Q: I'm looking at a bacterial HNH nuclease domain-containing protein as the target and a small helical binder of 88 residues. The site looks awkward: an oily patch of helix and loop, with acidic residues scattered around it. A binder needs apolar side chains for the patch and positive charge for the rim, each in its proper place. These are the two chains.

Target sequence: MANAIFTASESSAYDDLIEVRYHFPRTYLRQAEAAVGDWIIYYEPRRTTGRNSATGRQAYFAIAQVTNITQDPERADHYYAHLQNFLEFDQGVSFREGAEYRESGLRKEDGSANKGAFGRSVRLIPADEFAIIVQIGISVAVEPWELADRVAEPVPEYVIHPLVEQVGLRKFRDLAFRRHVRNAYANTCAVTGLRLINGGGRPEVQAAHIRSVEADGPDTVRNGIALTGTAHWLFDRGLLSFADDYTILLSPHGVPDGLDKLILPEKRLRVPLNPDLRPHATYLAWHREHRFKH
Starting binder: MSAEEVRENRERALAELKEAYRAGDEERKREVKRRYMTPETRARLRRYSRRLPRQLSPEEREAYIQLLILRALIRSFRRRFEERRRRR

Here is the predicted structure of the unmutated complex.
Amino acid sequence: MANAIFTASESSAYDDLIEVRYHFPRTYLRQAEAAVGDWIIYYEPRRTTGRNSATGRQAYFAIAQVTNITQDPERADHYYAHLQNFLEFDQGVSFREGAEYRESGLRKEDGSANKGAFGRSVRLIPADEFAIIVQIGISVAVEPWELADRVAEPVPEYVIHPLVEQVGLRKFRDLAFRRHVRNAYANTCAVTGLRLINGGGRPEVQAAHIRSVEADGPDTVRNGIALTGTAHWLFDRGLLSFADDYTILLSPHGVPDGLDKLILPEKRLRVPLNPDLRPHATYLAWHREHRFKH
Amino acid sequence: MSAEEVRENRERALAELKEAYRAGDEERKREVKRRYMTPETRARLRRYSRRLPRQLSPEEREAYIQLLILRALIRSFRRRFEERRRRR
Repeated sequence: MANAIFTASESSAYDDLIEVRYHFPRTYLRQAEAAVGDWIIYYEPRRTTGRNSATGRQAYFAIAQVTNITQDPERADHYYAHLQNFLEFDQGVSFREGAEYRESGLRKEDGSANKGAFGRSVRLIPADEFAIIVQIGISVAVEPWELADRVAEPVPEYVIHPLVEQVGLRKFRDLAFRRHVRNAYANTCAVTGLRLINGGGRPEVQAAHIRSVEADGPDTVRNGIALTGTAHWLFDRGLLSFADDYTILLSPHGVPDGLDKLILPEKRLRVPLNPDLRPHATYLAWHREHRFKH
Repeated sequence: MSAEEVRENRERALAELKEAYRAGDEERKREVKRRYMTPETRARLRRYSRRLPRQLSPEEREAYIQLLILRALIRSFRRRFEERRRRR
């Protein structure tokens, strides 16, 4: 058994067929047969037409398990890979990170793009590269029930993978942190309550560290808050901070008149409903002590 | 626990979650989730996540990926179940 990449010609939230079967030509039969009984990753290539053409993802977006292959009764040179346990990633995983491709087979020995490989709709992938893509796509968030027994977990885990060591550990950790924080806060600023989404689905909120990276603040959701750019700027400069009960604290030094018009009326952070995703008091206390302008 | 045992637990967990959601039994939903993500399983997942996939043996890596998938399927089950009901 082996792992494979299946290229989806169209991404649609309403197309149940991609969740239960994948149609492909005889050219790829050997590769698809090798994946029977194992997992595949769906890849969305660049889109050149349609309503969403400007947002072409070039990203891995889901996994599914191949159960069996049947011949298409209406097209003799075509087949269906039947799928089960379809699982969409929380966020797409880009085909590259900086200069590095997640599939080694997409790059020639000289480092240039292997354009022929990009054109193959079904590709075998090494098990370790498969593991890295899946790890990024579905391990960004720690489940609430995994944290329920812990009184104070200072360093919730995120997953490190070999590509991050080659490209930059900080870059990988930063991407995972941003995704996790934005998801936990439903793309909504915790200070203002604003949920600003561009037409392409990209949220405006930023993932702010509470304990700064320079002070060894971890890349965990409990050291993160989703903030608009303005609120993030104020927070980093100590013009606002937060109490252990999530009350918003305004500095007496340099806070402009009218700032209270931007803040939620209750003057309290809008935190995740799940208490295990909320800012931890340890990090809030650090910010009050080391950043907040008393 | 072997990679095959993890796969078998995943299939049982999904079947039990599906039945609990059809019945609307919130206590059973919570119990199924707790039963298949035991403290030992959580500790094992945490131990694997500290290492790079290339540092894991082939069997360890397979078990790790199956545990990640199990966790993700359990986490997303309510949303996926409700969305499919709406489409039908």

How does the starting binder meet that problem?

A: Mostly with its long fourth helix. Binder Ile65 and Leu68 cover target Ala131, Val134 and Ile138, while binder Ile69 sits against target Trp39 and Ile63. Around them, binder Arg54 pairs with target Asp128 and binder Arg75 with target Asp90. Everything we discuss here, poses and rankings alike, comes from a model's scoring of the interface in silico; nothing has been measured at the bench.

Q: Let's start on helix 1 with E11V. Binder Glu11 only brushes target Gln65. Is this mutant worth synthesizing if my goal is tighter predicted binding?

A: Probably not; predicted binding looks about unchanged, so the baseline stays as it is. Val11 makes no lasting contact with the target. Elsewhere binder Arg75 gives up its salt bridge with target Asp90 and bonds to the backbone of Ala141 instead. The likely reading is that position 11 sits too far out for its side chain to matter much.

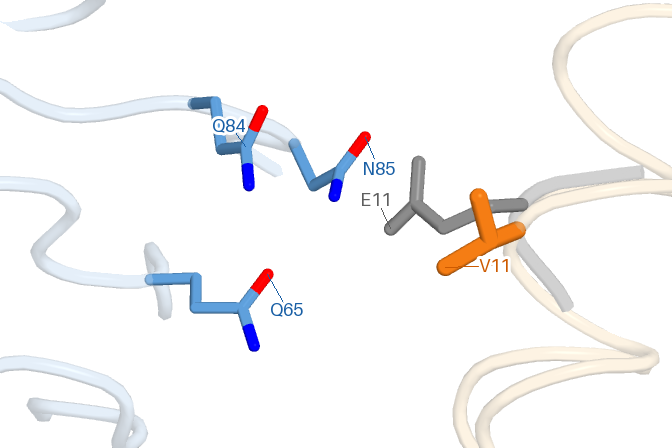
Close-up of E11V, with the old side chain in gray, the new one in orange and target residues Gln65, Gln84 and Asn85 in blue. Each close-up shows one of several predicted models, with close polar atoms joined by dashes; the discussion ignores those that don't recur across predictions.

Q: Next, a double mutant, R50M with L68V. Binder Arg50, at the end of helix 3, has no lasting contact, while binder Leu68, on helix 4, lies against target Gln135 and Ile138. Would this damage the interface?

A: Yes, binding is predicted to suffer, and neither mutation is kept. The model offers no reliable placement for this mutant, so there are no new contacts to read. Valine is smaller than leucine and may fill the space by Ile138 less well, but the pair doesn't show how much R50M contributes.

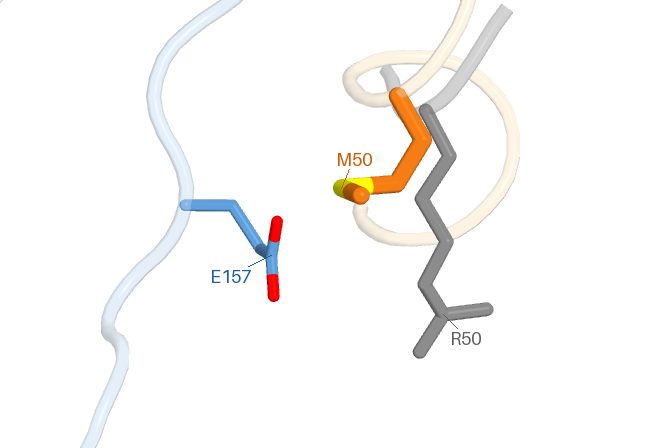
Close-up of R50M laid onto the earlier design's pose, with target residue Glu157 drawn.

Q: Now the loop after helix 3: L52S. Binder Leu52 grazes target Glu165 and does little else. Is it an upgrade?

A: Yes, a large one by prediction, and Ser52 enters the baseline. Ser52 itself holds no target residue. The pose shifts, though, and binder Arg46 now lies against target Glu153 and forms a salt bridge with it, while binder Arg54 also reaches target Ile132. The benefit therefore looks indirect: an oily side chain with no apolar partner is gone, and its charged neighbours find better ones.

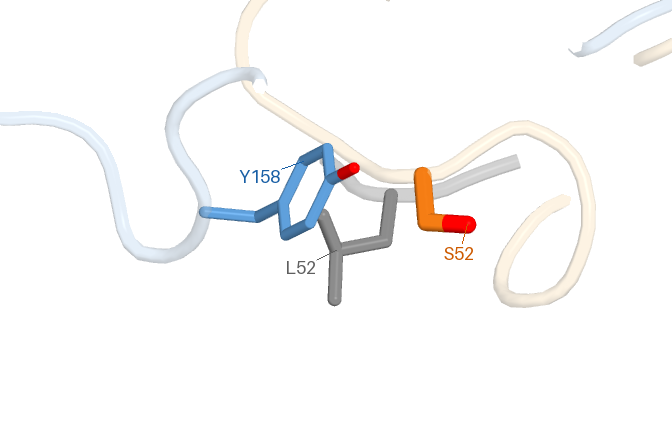
Close-up of L52S, with the old binder laid onto the new pose and target residue Tyr158 drawn.

Q: With Ser52 in place, consider L73M on helix 4. Binder Leu73 rests on target Leu87. How does the mutation alter the way the binder recognises the target?

A: Recognition is predicted to stay about the same, so Leu73 remains in the baseline. Met73 keeps Leu87 and adds contact with target Trp39 and Asn85, while binder Arg50 loses its contact with target Pro156. Both side chains are apolar and similar in size, which probably explains why so little changes.

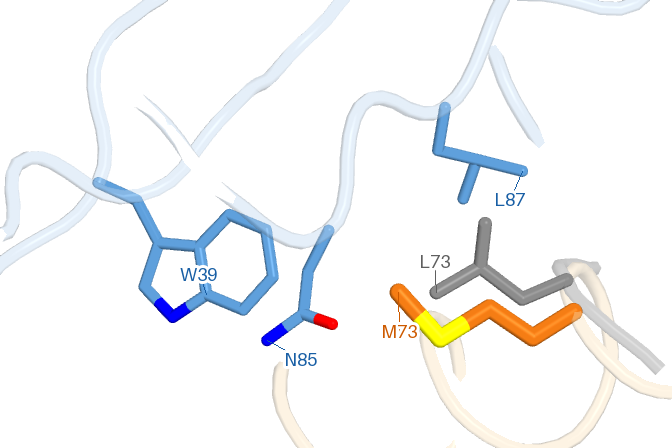
Close-up of L73M, with the old binder laid onto the new pose and target residues Trp39, Asn85 and Leu87 drawn.

Q: Back to the loop for S52L together with R54D. Binder Ser52 touches nothing lasting; binder Arg54 lies against target Asp128 and Ile132 and holds a salt bridge with Asp128. Could this pair weaken the interaction?

A: Yes, it likely weakens it severely: the mutant is predicted to be far worse, and the baseline doesn't move. No trustworthy pose comes with it. R54D would replace an attraction to Asp128 with two negative charges near each other, a plausible source of harm. S52L also restores the leucine whose removal came with a large predicted gain, so the blame can't be divided cleanly.

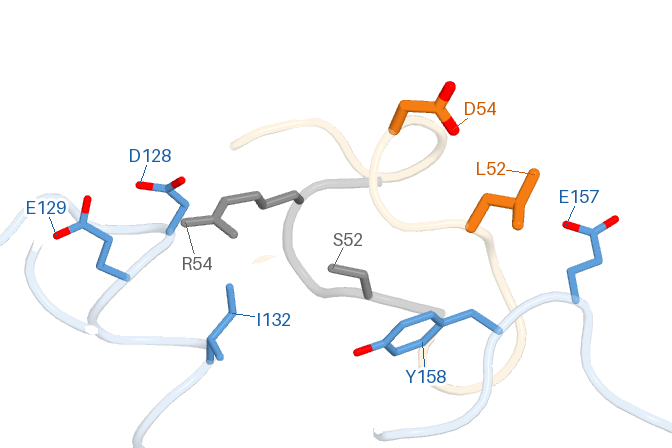
Close-up of S52L and R54D laid onto the earlier design's pose, with target residues Asp128, Glu129, Ile132, Glu157 and Tyr158 drawn.

Q: I have L68S and R87M next, both on helix 4. Binder Leu68 still covers target Gln135 and Ile138, and binder Arg87, near the chain's end, has no lasting partner. I'm worried this might wreck binding. Should I be?

A: Yes, binding is predicted to become far worse, and both mutations are dropped. Ser68 only skims Ile138, and binder Arg75 loses its contact with target Ala141. Met87 finds no partner, just as Arg87 had none. A small polar side chain facing an apolar one is the likelier problem, though the two mutations weren't separated here.

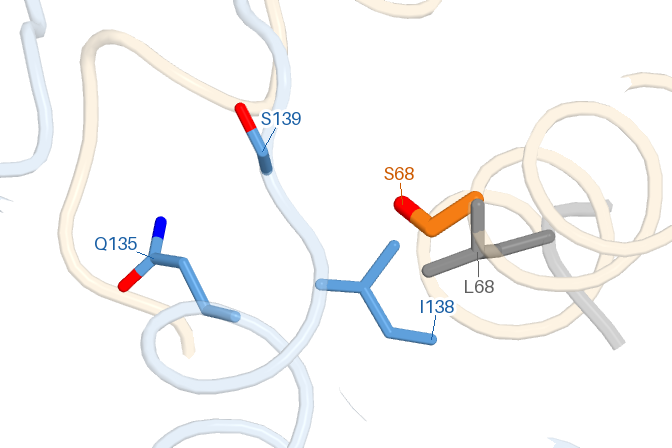
Close-up of L68S, with target residues Gln135, Ile138 and Ser139 drawn.

Q: What about R46Y with P53H? Binder Arg46, on helix 3, lies against target Glu153 and is salt-bridged to it. Binder Pro53, in the loop, covers target Ala131, Ile132 and Gln135. Is this mutant worth synthesizing if I want binding that is predicted to be stronger?

A: No, it probably binds far worse, so Arg46 and Pro53 stay. Tyr46 moves onto target Leu147, and His53 keeps only Ile132. Binder Arg54 also loses its salt bridge with target Asp128, although binder Arg61 picks one up there. Tyrosine has no positive charge to offer Glu153, which may be part of the loss; the share due to P53H is unknown.

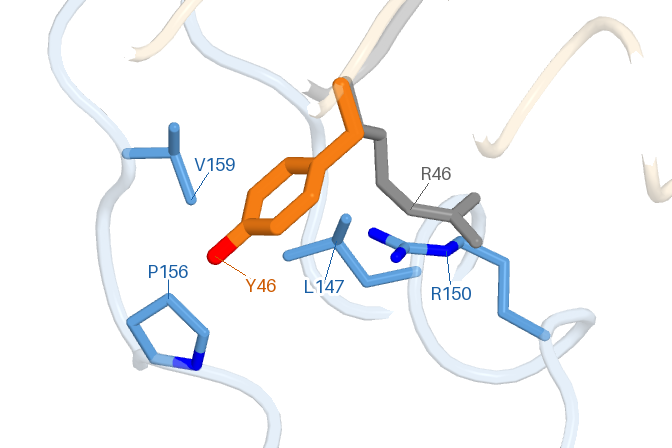
Close-up of R46Y, with the old binder laid onto the new pose and target residues Leu147, Arg150, Pro156 and Val159 drawn.

Q: Then L68A, on its own. Leu68 has the same neighbours as before, target Gln135 and Ile138. Would you be able to tell me whether it damages the interface?

A: Yes, binding likely suffers, and Leu68 is retained. Ala68 merely skims Ile138 and Val140. Binder Arg42 gains contact with target Glu146 and Asp149, yet binder Tyr64 loses its hydrogen bond to target Gln135. With no second mutation to confuse matters, the loss of apolar bulk at 68 is the probable cause.

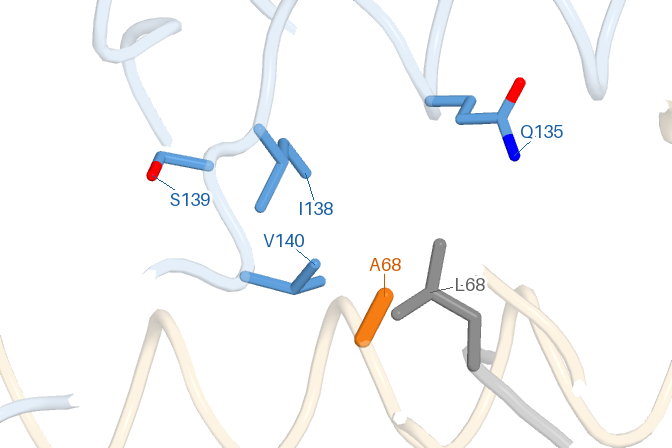
Close-up of L68A, with target residues Gln135, Ile138, Ser139 and Val140 drawn.

Q: Is S52P an upgrade? Ser52 still makes no lasting contact in the loop.

A: No, a downgrade by prediction, so the baseline keeps its serine. Pro52 has no lasting contact either, so the position's own contacts don't explain the result. What changes lies on helix 3: Arg42 loses a salt bridge with target Asp149, and Arg46 and Arg50 lose contact with target Glu153 and Pro156.

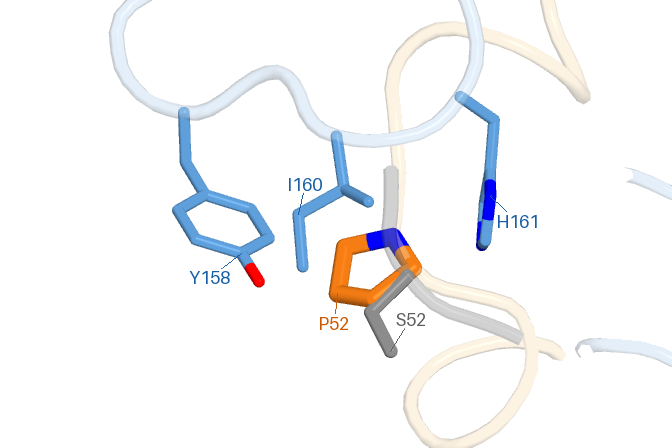
Close-up of S52P, with target residues Tyr158, Ile160 and His161 drawn.

Q: On helix 4 again, R71H. Binder Arg71 lies against target Glu146 but also sits close to target Arg150, a like charge. How does the mutation alter recognition?

A: Recognition is predicted to improve, and His71 joins the baseline. It lightly touches target Ser139, Val140 and Ala141. Leu68 now reaches target Val134, and Arg75 bonds to the backbone of Ser139, while Arg42 and Arg46 lose their salt bridges with Asp149 and Glu153. Easing the clash of charge with Arg150 may help, but with so much shifting at once, that is only a partial explanation.

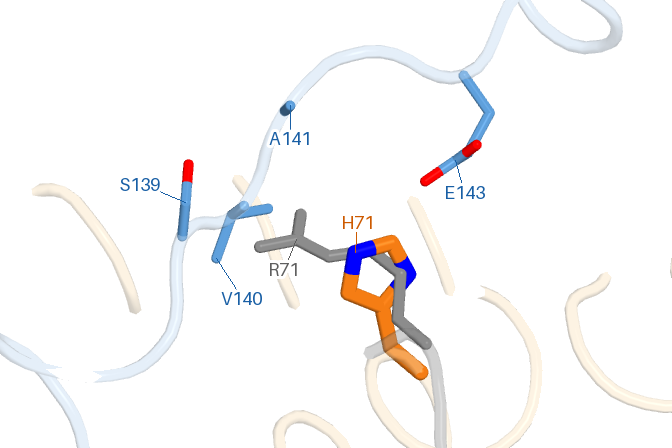
Close-up of R71H, with the old binder laid onto the new pose and target residues Ser139, Val140, Ala141 and Glu143 drawn.

Q: Now E11R with Y64F. Binder Glu11, on helix 1, has no lasting contact; binder Tyr64, on helix 4, lies against target Gln135 and hydrogen-bonds to it. Could this weaken the interaction?

A: Yes, it likely weakens it, and neither mutation is carried forward. Phe64 still covers Gln135 but has no hydroxyl, so the hydrogen bond goes. Arg11 contacts nothing lasting, and a new salt bridge between binder Lys33 and target Asp149 doesn't rescue the prediction. The missing polar group at 64 is the likelier cause, though E11R came along with it.

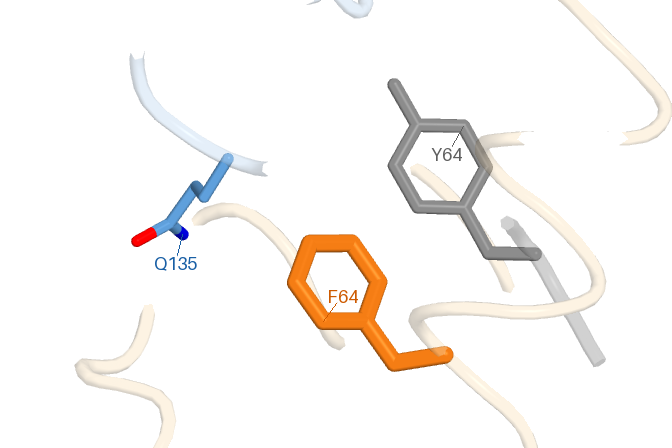
Close-up of Y64F, with target residue Gln135 drawn.

Q: R10F and Y48E come as a pair. Binder Arg10, on helix 1, grazes target Trp39, Gln65 and Asn85; binder Tyr48, on helix 3, grazes target Gln135. I'm worried this might wreck binding. Should I be?

A: No, it's predicted to enhance it, and both mutations enter the baseline. Phe10 settles against Trp39, a natural match of two aromatic side chains. At Glu48, the binder's backbone now hydrogen-bonds to Gln135. Either change could be behind the gain, since they weren't tried apart.

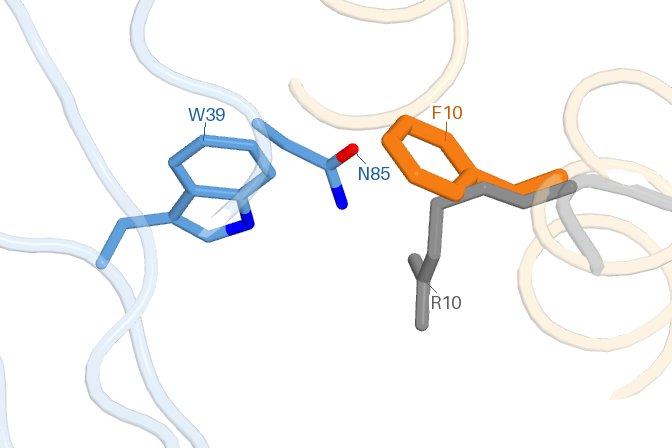
Close-up of R10F, with the old binder laid onto the new pose and target residues Trp39 and Asn85 drawn.

Q: L73M deserves a fresh look on this altered baseline, where binder Leu73 lies against target Asn85 and Leu87. Is it an upgrade this time?

A: No, more of a sidegrade; predicted binding again looks about unchanged, and Leu73 stays. Met73 covers the same two residues. Binder Arg87 loses a salt bridge with target Glu19, seemingly at little cost. As before, one apolar side chain appears to stand in for another of similar size.

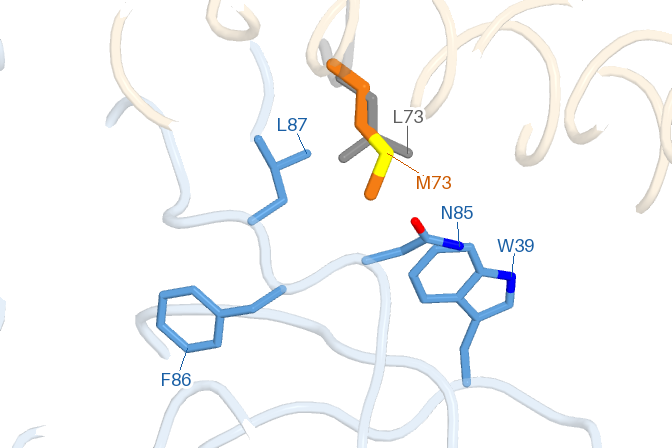
Close-up of L73M on the later baseline, with target residues Trp39, Asn85, Phe86 and Leu87 drawn.

Q: And L73M combined with S76K? Leu73 has the contacts you just gave, and binder Ser76, one turn along helix 4, only grazes target Leu87 and His161. Does the pair damage the interface?

A: No, it likely benefits binding, and both mutations are adopted. Met73 still covers Asn85 and Leu87. Lys76 lies along Leu87 and its side chain hydrogen-bonds to the backbone of Phe86. Because L73M alone left the same baseline about level, the predicted gain probably depends on S76K, whose longer side chain has the reach and the polar end that serine lacks.

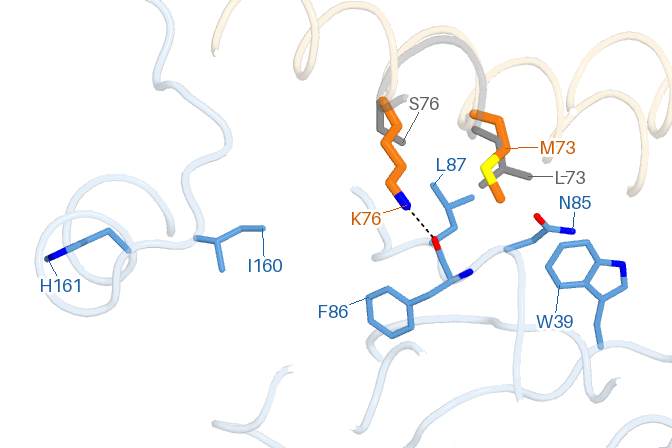
Close-up of L73M and S76K, with target residues Trp39, Asn85, Phe86, Leu87, Ile160 and His161 drawn.

Q: So which design comes out on top overall?

A: This last one. It carries R10F, Y48E, L52S, R71H, L73M and S76K, and is predicted to be far better than the starting binder, with a confidently modelled interface.

Final binder: MSAEEVRENFERALAELKEAYRAGDEERKREVKRRYMTPETRARLRRESRRSPRQLSPEEREAYIQLLILHAMIRKFRRRFEERRRRR

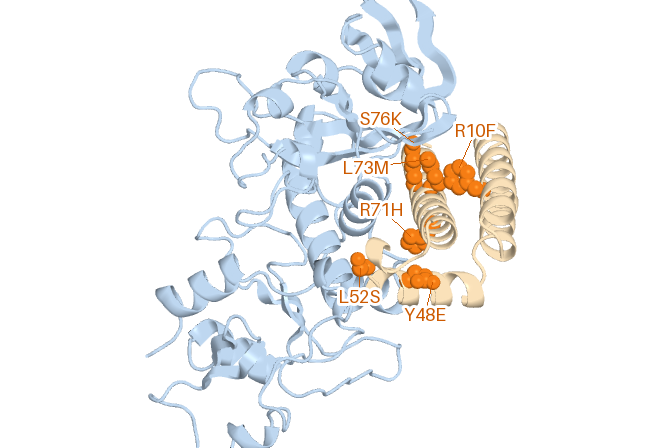
The whole final complex, with the target in pale blue, the binder in pale orange and the side chains that differ from the start as orange spheres.

Q: What, then, does this target want from a binder?

A: The predictions favor an apolar core on helix 4. Position 68 is the best tested: valine, serine and alanine all came with losses, and alanine did so alone, so leucine's bulk seems to be needed against Val134 and Ile138. Ile65 and Ile69 extend that core but were never varied. Position 73 accepts leucine or methionine beside Leu87, and position 10 seems to suit an aromatic facing Trp39, though R10F was only tried with Y48E.

Around the core, polar groups need specific partners. Arg54 offers positive charge to Asp128, Tyr64 a hydroxyl to Gln135, and Lys76 a long side chain to the backbone of Phe86. Arg75 pairs with Asp90 and bonds to the backbone of Ser139 in the final model, but was never mutated. Histidine is favored over arginine at 71, near Arg150.

The things to avoid are small or polar side chains at 68, and leucine or proline at 52, where serine is preferred even though it touches nothing. An acid at 54 and loss of the hydroxyl at 64 also look unwise, though each was tested only alongside another mutation. Position 11 seems a poor place to look for gains.